Student: A phenylalanine on a target helix sits among several of the nanobody's side chains. The target is a PDZ-domain protein from Ancylostoma, and I number both chains sequentially, without an antibody scheme.

Target: MSYETISVRMNRSDPSIRWGFTLRQQGNRIVVATVDRDSLSDKAGMKSGDEVDTVCGRNAVNMSVNEANSIVDSSYQEVHFNLRRWALSQLFRAETN

Starting nanobody: QVQLQESGGGLVQAGGSLRLSCAASGNVTSIDPMGWYRQAPGKEREFVAGIGGGGDTLYADSVKGRFTISRDNAKNTVYLQMNSLKPEDTAVYYCAVVKVSYVVPVRITHYWGQGTQVTVSS

The predicted pose of the binder on its target:
Amino acid sequence: MSYETISVRMNRSDPSIRWGFTLRQQGNRIVVATVDRDSLSDKAGMKSGDEVDTVCGRNAVNMSVNEANSIVDSSYQEVHFNLRRWALSQLFRAETN
Amino acid sequence: QVQLQESGGGLVQAGGSLRLSCAASGNVTSIDPMGWYRQAPGKEREFVAGIGGGGDTLYADSVKGRFTISRDNAKNTVYLQMNSLKPEDTAVYYCAVVKVSYVVPVRITHYWGQGTQVTVSS
């Protein structure tokens, strides 16, 4: 089993500036659903499909996506994610069906 | 359920080009990686190209520089542009979707299309 751990930090000067990502619930985990091209999240290295391990220092396992969104919404100038990313070669090679 | 429909295969002379399309329907979203495999007669199915939810791509060494994968997330459709085709590229090309289930242990499942024939004549 092979994955990459990625730490993503984003800063903004104004809450009206969008981070550029969305999150979705997948079982007891949260995954990054979309990342807008050229957004703060895109430039920070976030990618669609990334699994969220922590959001702003909080363990995201068994966290609802609504709670994760609340943490992000209450963060004015900085958000920090620890993410898990599966290598593309692993996804196309491995089958556990 | 996942349904995959390939199209765009055919007969082409060496040096020519083809574009394959694969429309996905059912339980498929933009985060699900999609790709192409191929199988020549008497050979095992082999990976050709793949694209992840973030747009990152992966190519088999044998097709790098000649094939380009792209994706239209609004249509859940992946394309394979095949240029500079060689007789060795002759195969049935299969579209695939990869689903990751975040269970313990993590489960990775591939869904396959019916395939489309590509024949490259010399």

Tutor: That is target F92, which meets binder P33, Y37, F47, V98 and H110. The structures and effects we discuss are computed predictions, plausible but untested by experiment.

Student: What does T29→S + V100→L + V103→G do to the nanobody?

Tutor: It gives a predicted gain and becomes the parent, the design we build on. In CDR1, S29 hydrogen-bonds to target R24, which threonine only grazed. In CDR3, the longer L100 rests against target W86 and makes a backbone hydrogen bond to target Q26. Position 103 has no lasting contact either way. No single mutation can take the credit.

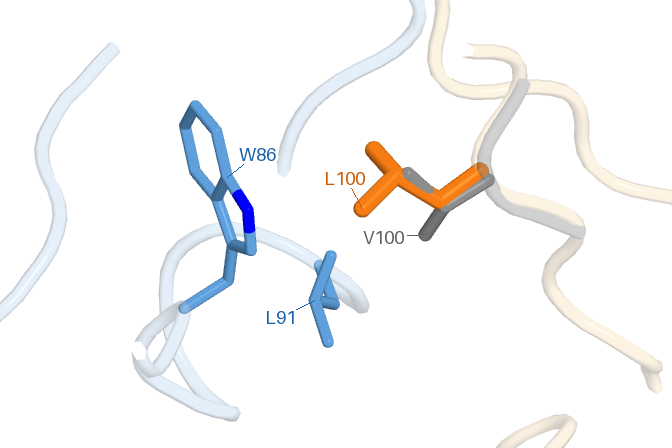
V100→L near target W86 and L91, with the old side chain gray, the new one orange and target residues blue. Dashes in these pictures mark polar contacts in a single prediction; the text follows the consensus of the predictions, so the two can differ.

Student: And Y102→R, in CDR3?

Tutor: The modelled interaction gets stronger, so we keep it. Tyrosine lay against target Q26, R29, V31 and E51. Arginine retains those contacts, adding a hydrogen bond to Q26 and a salt bridge with E51, so a long, positive side chain seems to suit this patch. Binder S30 also gains hydrogen bonds to target A33 and S48, while binder G54 loses its backbone bond to S48.

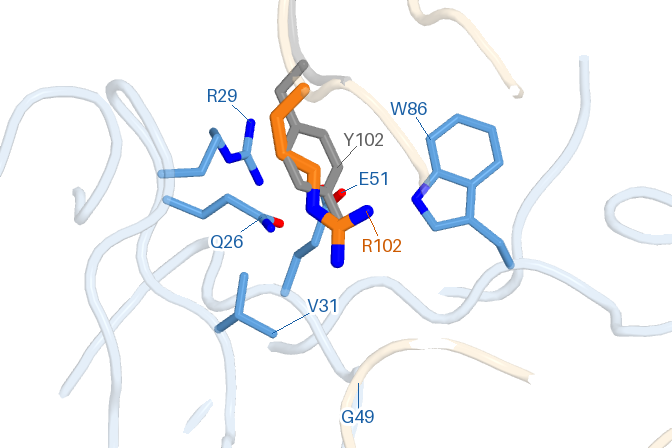
Y102→R with target Q26, R29, V31 and E51.

Student: What about D56→L, in CDR2?

Tutor: It is predicted to be neutral, and the parent stays. Aspartate touched target L88; leucine touches target K47 instead, and binder P33 loses L88. The added hydrophobicity apparently just trades contacts.

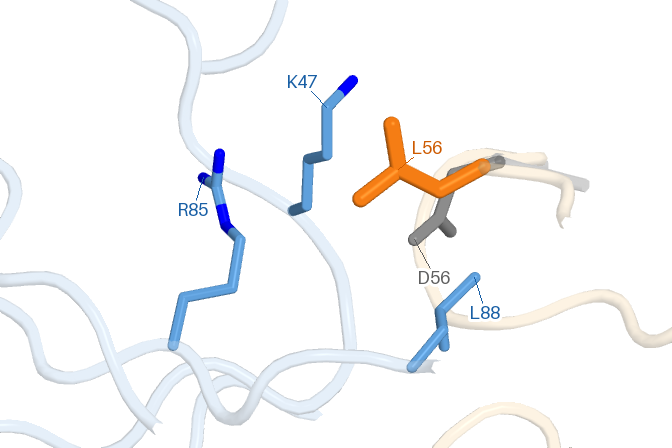
D56→L with target K47, R85 and L88.

Student: How does I31→D + L58→E + H110→N fare?

Tutor: It is a predicted loss and is discarded. D31 exchanges contact with target V31 for a salt bridge with target R24, and E58 exchanges target L88 for one with target R93. N110 loses histidine's hydrogen bond to the target L91 backbone, and binder S30 lets go of target S48. The new charge pairs may not repay those losses, but this step cannot separate the mutations.

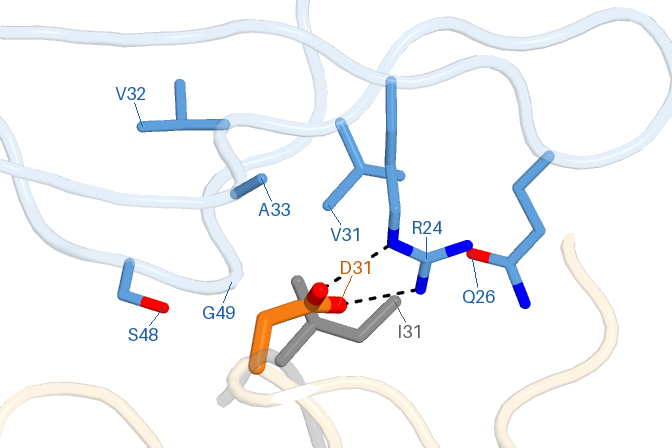
I31→D with target R24, V31, S48 and G49.

Student: And H110→Y alone?

Tutor: Predicted binding is about unchanged, so histidine stays. Tyrosine preserves the hydrogen bond to the target L91 backbone and leans on L91 rather than target E95. Either ring, able to donate that bond, seems adequate.

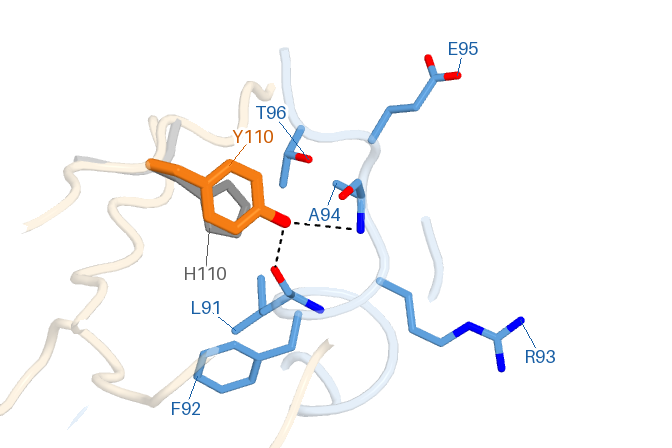
H110→Y with target L91, F92 and E95.

Student: What happens with S30→T + I31→L + V98→I?

Tutor: The modelled interaction gets weaker, and we drop them. T30 lacks serine's hydrogen bonds to target A33 and S48. L31 shifts from target G49 to A33, and I98, in CDR3, keeps target F92 but loses L91. Even conservative swaps can evidently disturb a close fit.

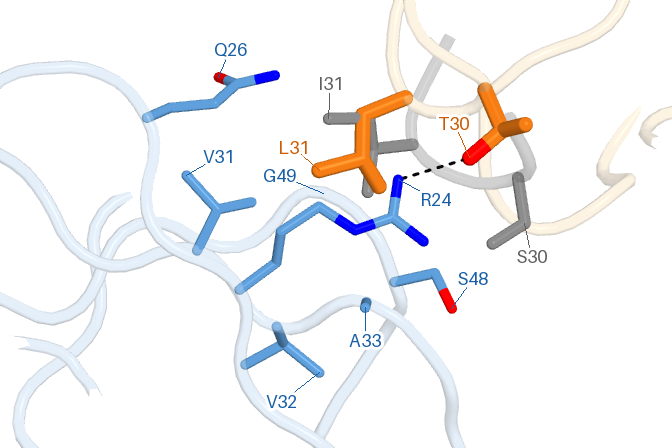
I31→L + S30→T with target V31, A33, S48 and G49.

Student: And G52→I + G54→L + L100→F?

Tutor: That is predicted to impair binding, so the parent stands. F100 adds target M1 and L91 to its W86 contact, but the enlarged CDR2 residues find little: I52 only brushes the target, and L54 has no stable partner. Binder S30 loses target S48, and binder I31 loses target G49. Added bulk may displace CDR1.

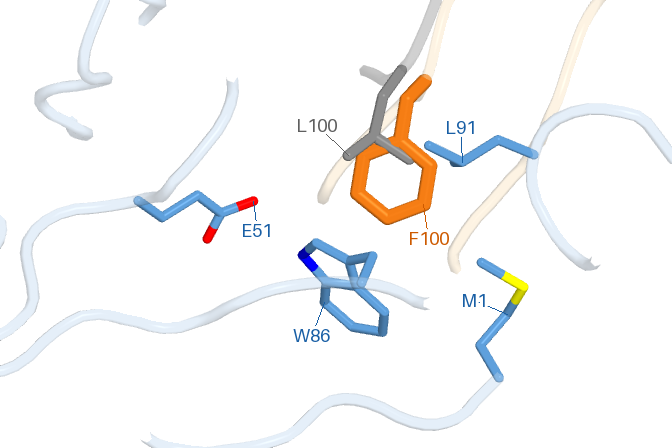
L100→F with target M1, W86 and L91.

Student: What of S29→R + D56→Y + L58→V?

Tutor: A large predicted loss rules it out. The nanobody gets no reliable placement, so I can only reason from the parent. Arginine at 29 would approach the similarly charged target R24, while the other mutations alter side chains resting on target L88.

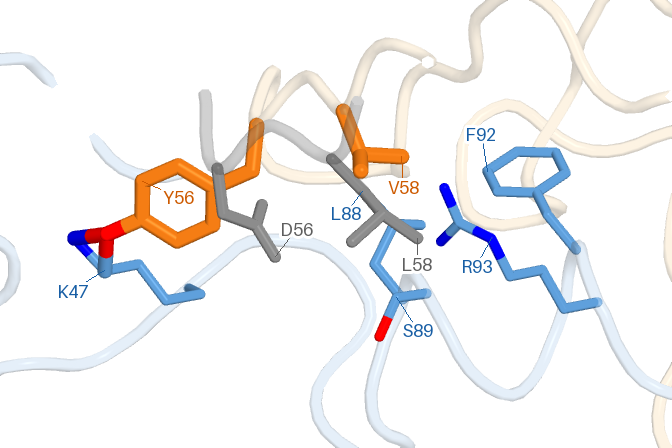
L58→V + D56→Y with target K47, L88 and S89.

Student: And S29→W + I51→M + G54→T?

Tutor: These are predicted to be deleterious together and are left behind. W29 now lies against target R24, and T54 against target K47 and S48, while M51 stays as peripheral as isoleucine. Binder S30, however, loses its hydrogen bonds to target A33 and S48, perhaps because its bulkier neighbor shifts the loop.

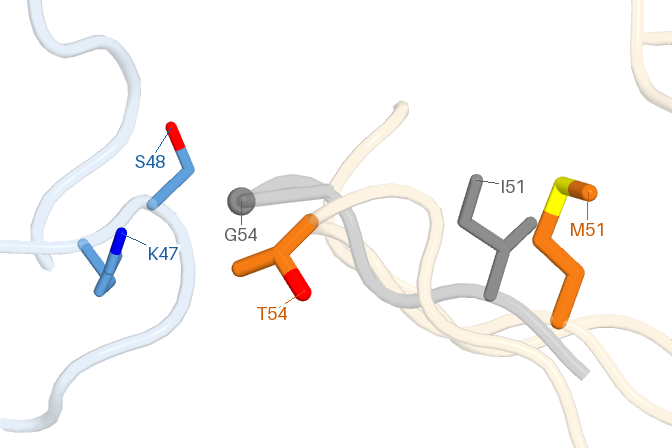
G54→T + I51→M with target K47 and S48.

Student: How about I31→D + G54→S + V104→P?

Tutor: This is predicted to improve binding and becomes the parent. D31 again bridges to target R24. Where glycine hardly made contact, S54 touches target K47 and hydrogen-bonds to the target S48 backbone, as binder S30 releases S48. P104 only skims target R29. Binder L100 gains target Q26 and L91, although binder R102 comes near the positive R24. So I31→D can succeed in the model with different companions.

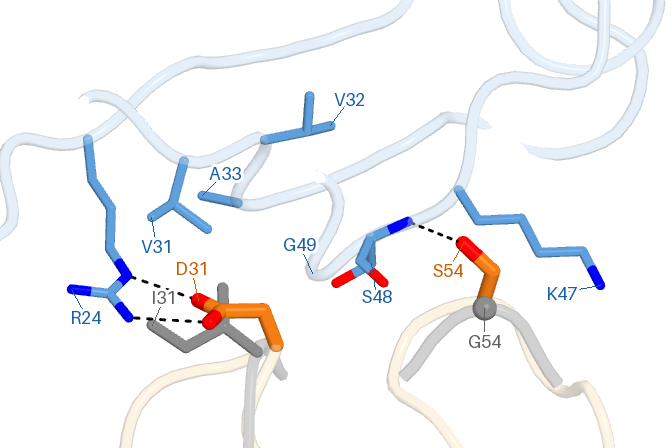
I31→D + G54→S with target R24, K47, S48 and G49.

Student: What does G50→D do?

Tutor: It causes a large predicted loss, with no trustworthy docking, and glycine stays. This CDR2 position lies just beside target F92. Aspartate would probably crowd that ring and bury a charge in nonpolar surroundings.

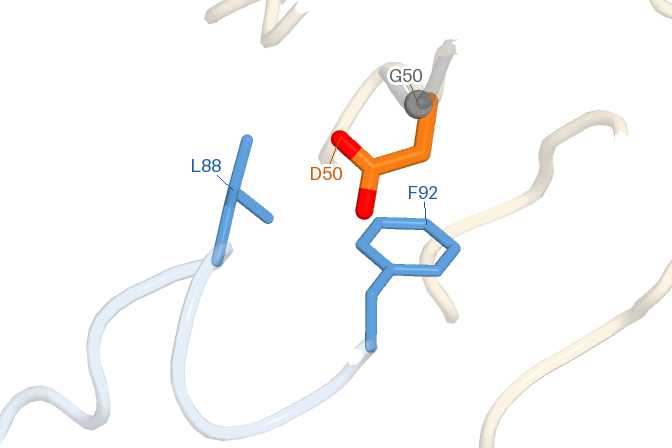
G50→D laid onto the parent's pose, with target L88 and F92.

Student: And the reversal D31→I?

Tutor: The modelled interaction gets much weaker, so D31 remains. Isoleucine regains target V31 but cannot form the salt bridge with target R24. Binder S54 loses its bond to target S48, and binder L100 loses target Q26 and L91, although binder R102 recovers its bridge with target E51. This single mutation isolates aspartate's value in this parent, where it seems to help position the other loops.

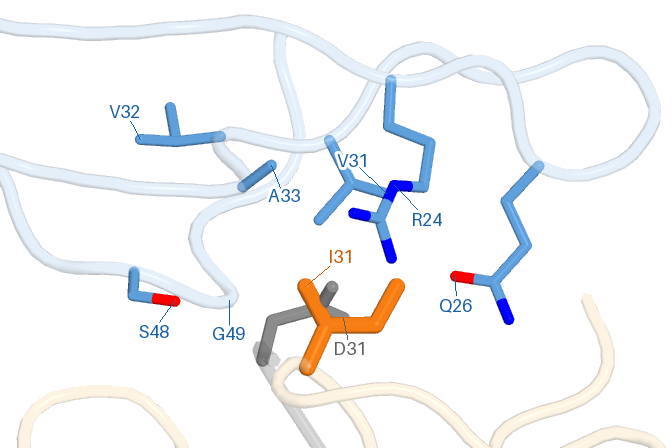
D31→I with target R24, V31, S48 and G49.

Student: What comes of S101→T + P105→R + V106→P, all in CDR3?

Tutor: It is predicted to be beneficial and is carried forward. Their own contacts do not explain why: T101 still grazes target Q26, R105 has no steady partner, and P106 covers target M1 and W86 as valine did. Elsewhere, binder I108 gains target E95 and T96, and binder R102 now bonds to Q26 through its backbone. A change in loop shape is plausible.

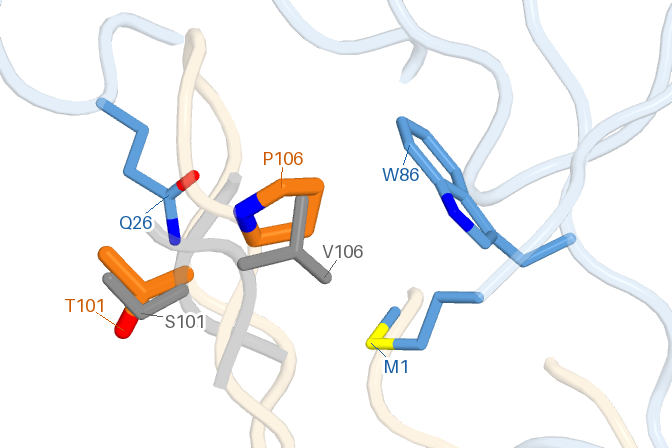
V106→P + S101→T with target M1, Q26 and W86.

Student: And D31→I + S54→G + G103→Y?

Tutor: The combination is predicted to impair binding severely and is rejected. The salt bridge from binder 31 to target R24 disappears, as does the hydrogen bond from binder 54 to target S48. Y103 reaches target N28, but binder R102 leaves target W86. This agrees with the earlier D31→I result, though the other mutations may contribute.

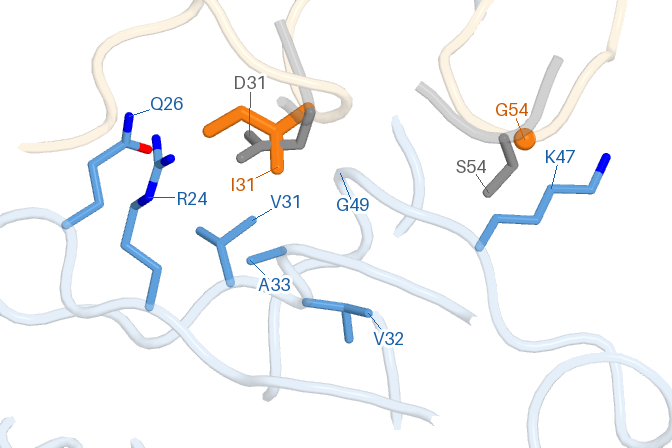
D31→I + S54→G with target R24, V31, K47 and G49.

Student: What about G50→Y + T57→S + P104→W?

Tutor: We see a large predicted loss and keep the parent. Y50 does press on target L88 and F92, but binder D56 and L58 lose L88, and binder L100 loses target L91. Positions 57 and 104 contribute little contact before or after. Tyrosine may wedge the helix away, which, like G50→D, suggests there is little room.

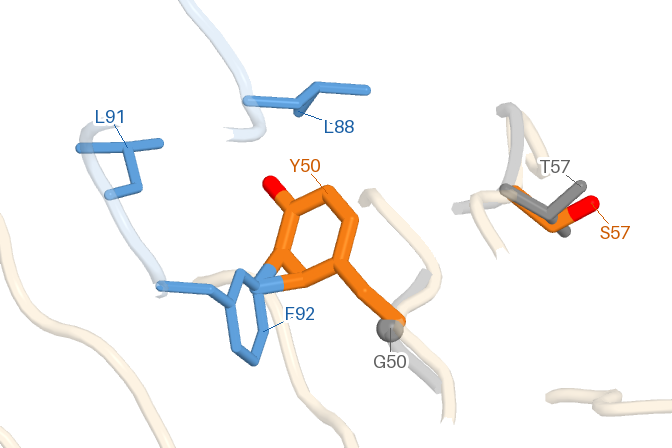
G50→Y + T57→S with target L88, L91 and F92.

Student: And D32→G + D56→W + G103→Y?

Tutor: That is predicted to be strongly deleterious, yields no dependable pose and is discarded. In the parent, D32 and G103 barely meet the target, while D56 touches target L88. Leucine was tolerated at 56, but both aromatic replacements accompany large predicted losses, so size may matter. Neither is tested alone.

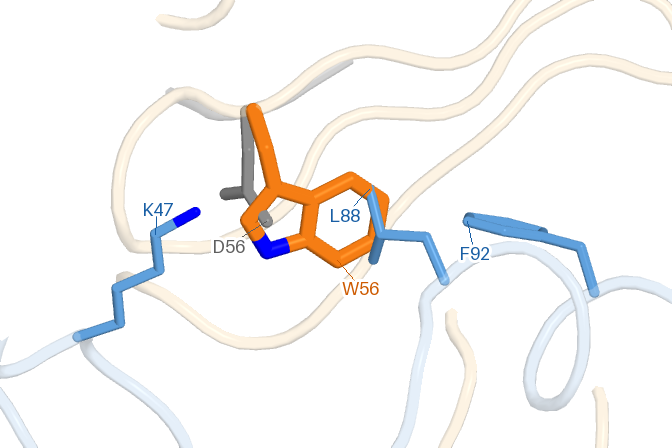
D56→W laid onto the parent's pose, with target K47, L88 and F92.

Student: Which design comes out best?

Tutor: The parent formed by S101→T + P105→R + V106→P. It has a confidently modelled interface and a large predicted gain over the start.

Its sequence: QVQLQESGGGLVQAGGSLRLSCAASGNVSSDDPMGWYRQAPGKEREFVAGIGGSGDTLYADSVKGRFTISRDNAKNTVYLQMNSLKPEDTAVYYCAVVKLTRGPRPRITHYWGQGTQVTVSS

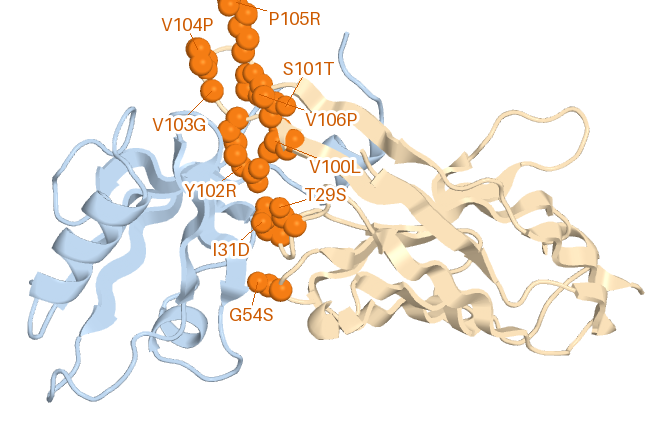
The final complex, with the target pale blue, the binder pale orange and side chains that differ from the start as orange spheres.

Student: So what does this target want from a binder?

Tutor: The predictions favor nonpolar cover for target L88, L91 and F92, supplied by binder P33, Y37, F47, L58, V98 and L100, with glycine at 50 leaving room. Binder L100 and P106 cover target W86, I108 lies along the target's tail, and histidine or tyrosine at 110 bonds to the target L91 backbone.

On the polar side, they favor aspartate at binder 31 facing target R24, small serines at 30 and 54 bonding to the target backbone at A33 and S48, and arginine at 102 beside target Q26 and E51. They argue against charge or bulk at 50 and against restoring isoleucine at 31. More tentatively, since those mutations come in groups, they discourage aromatics at 56 and 103 and large side chains at 29, 52 and 54.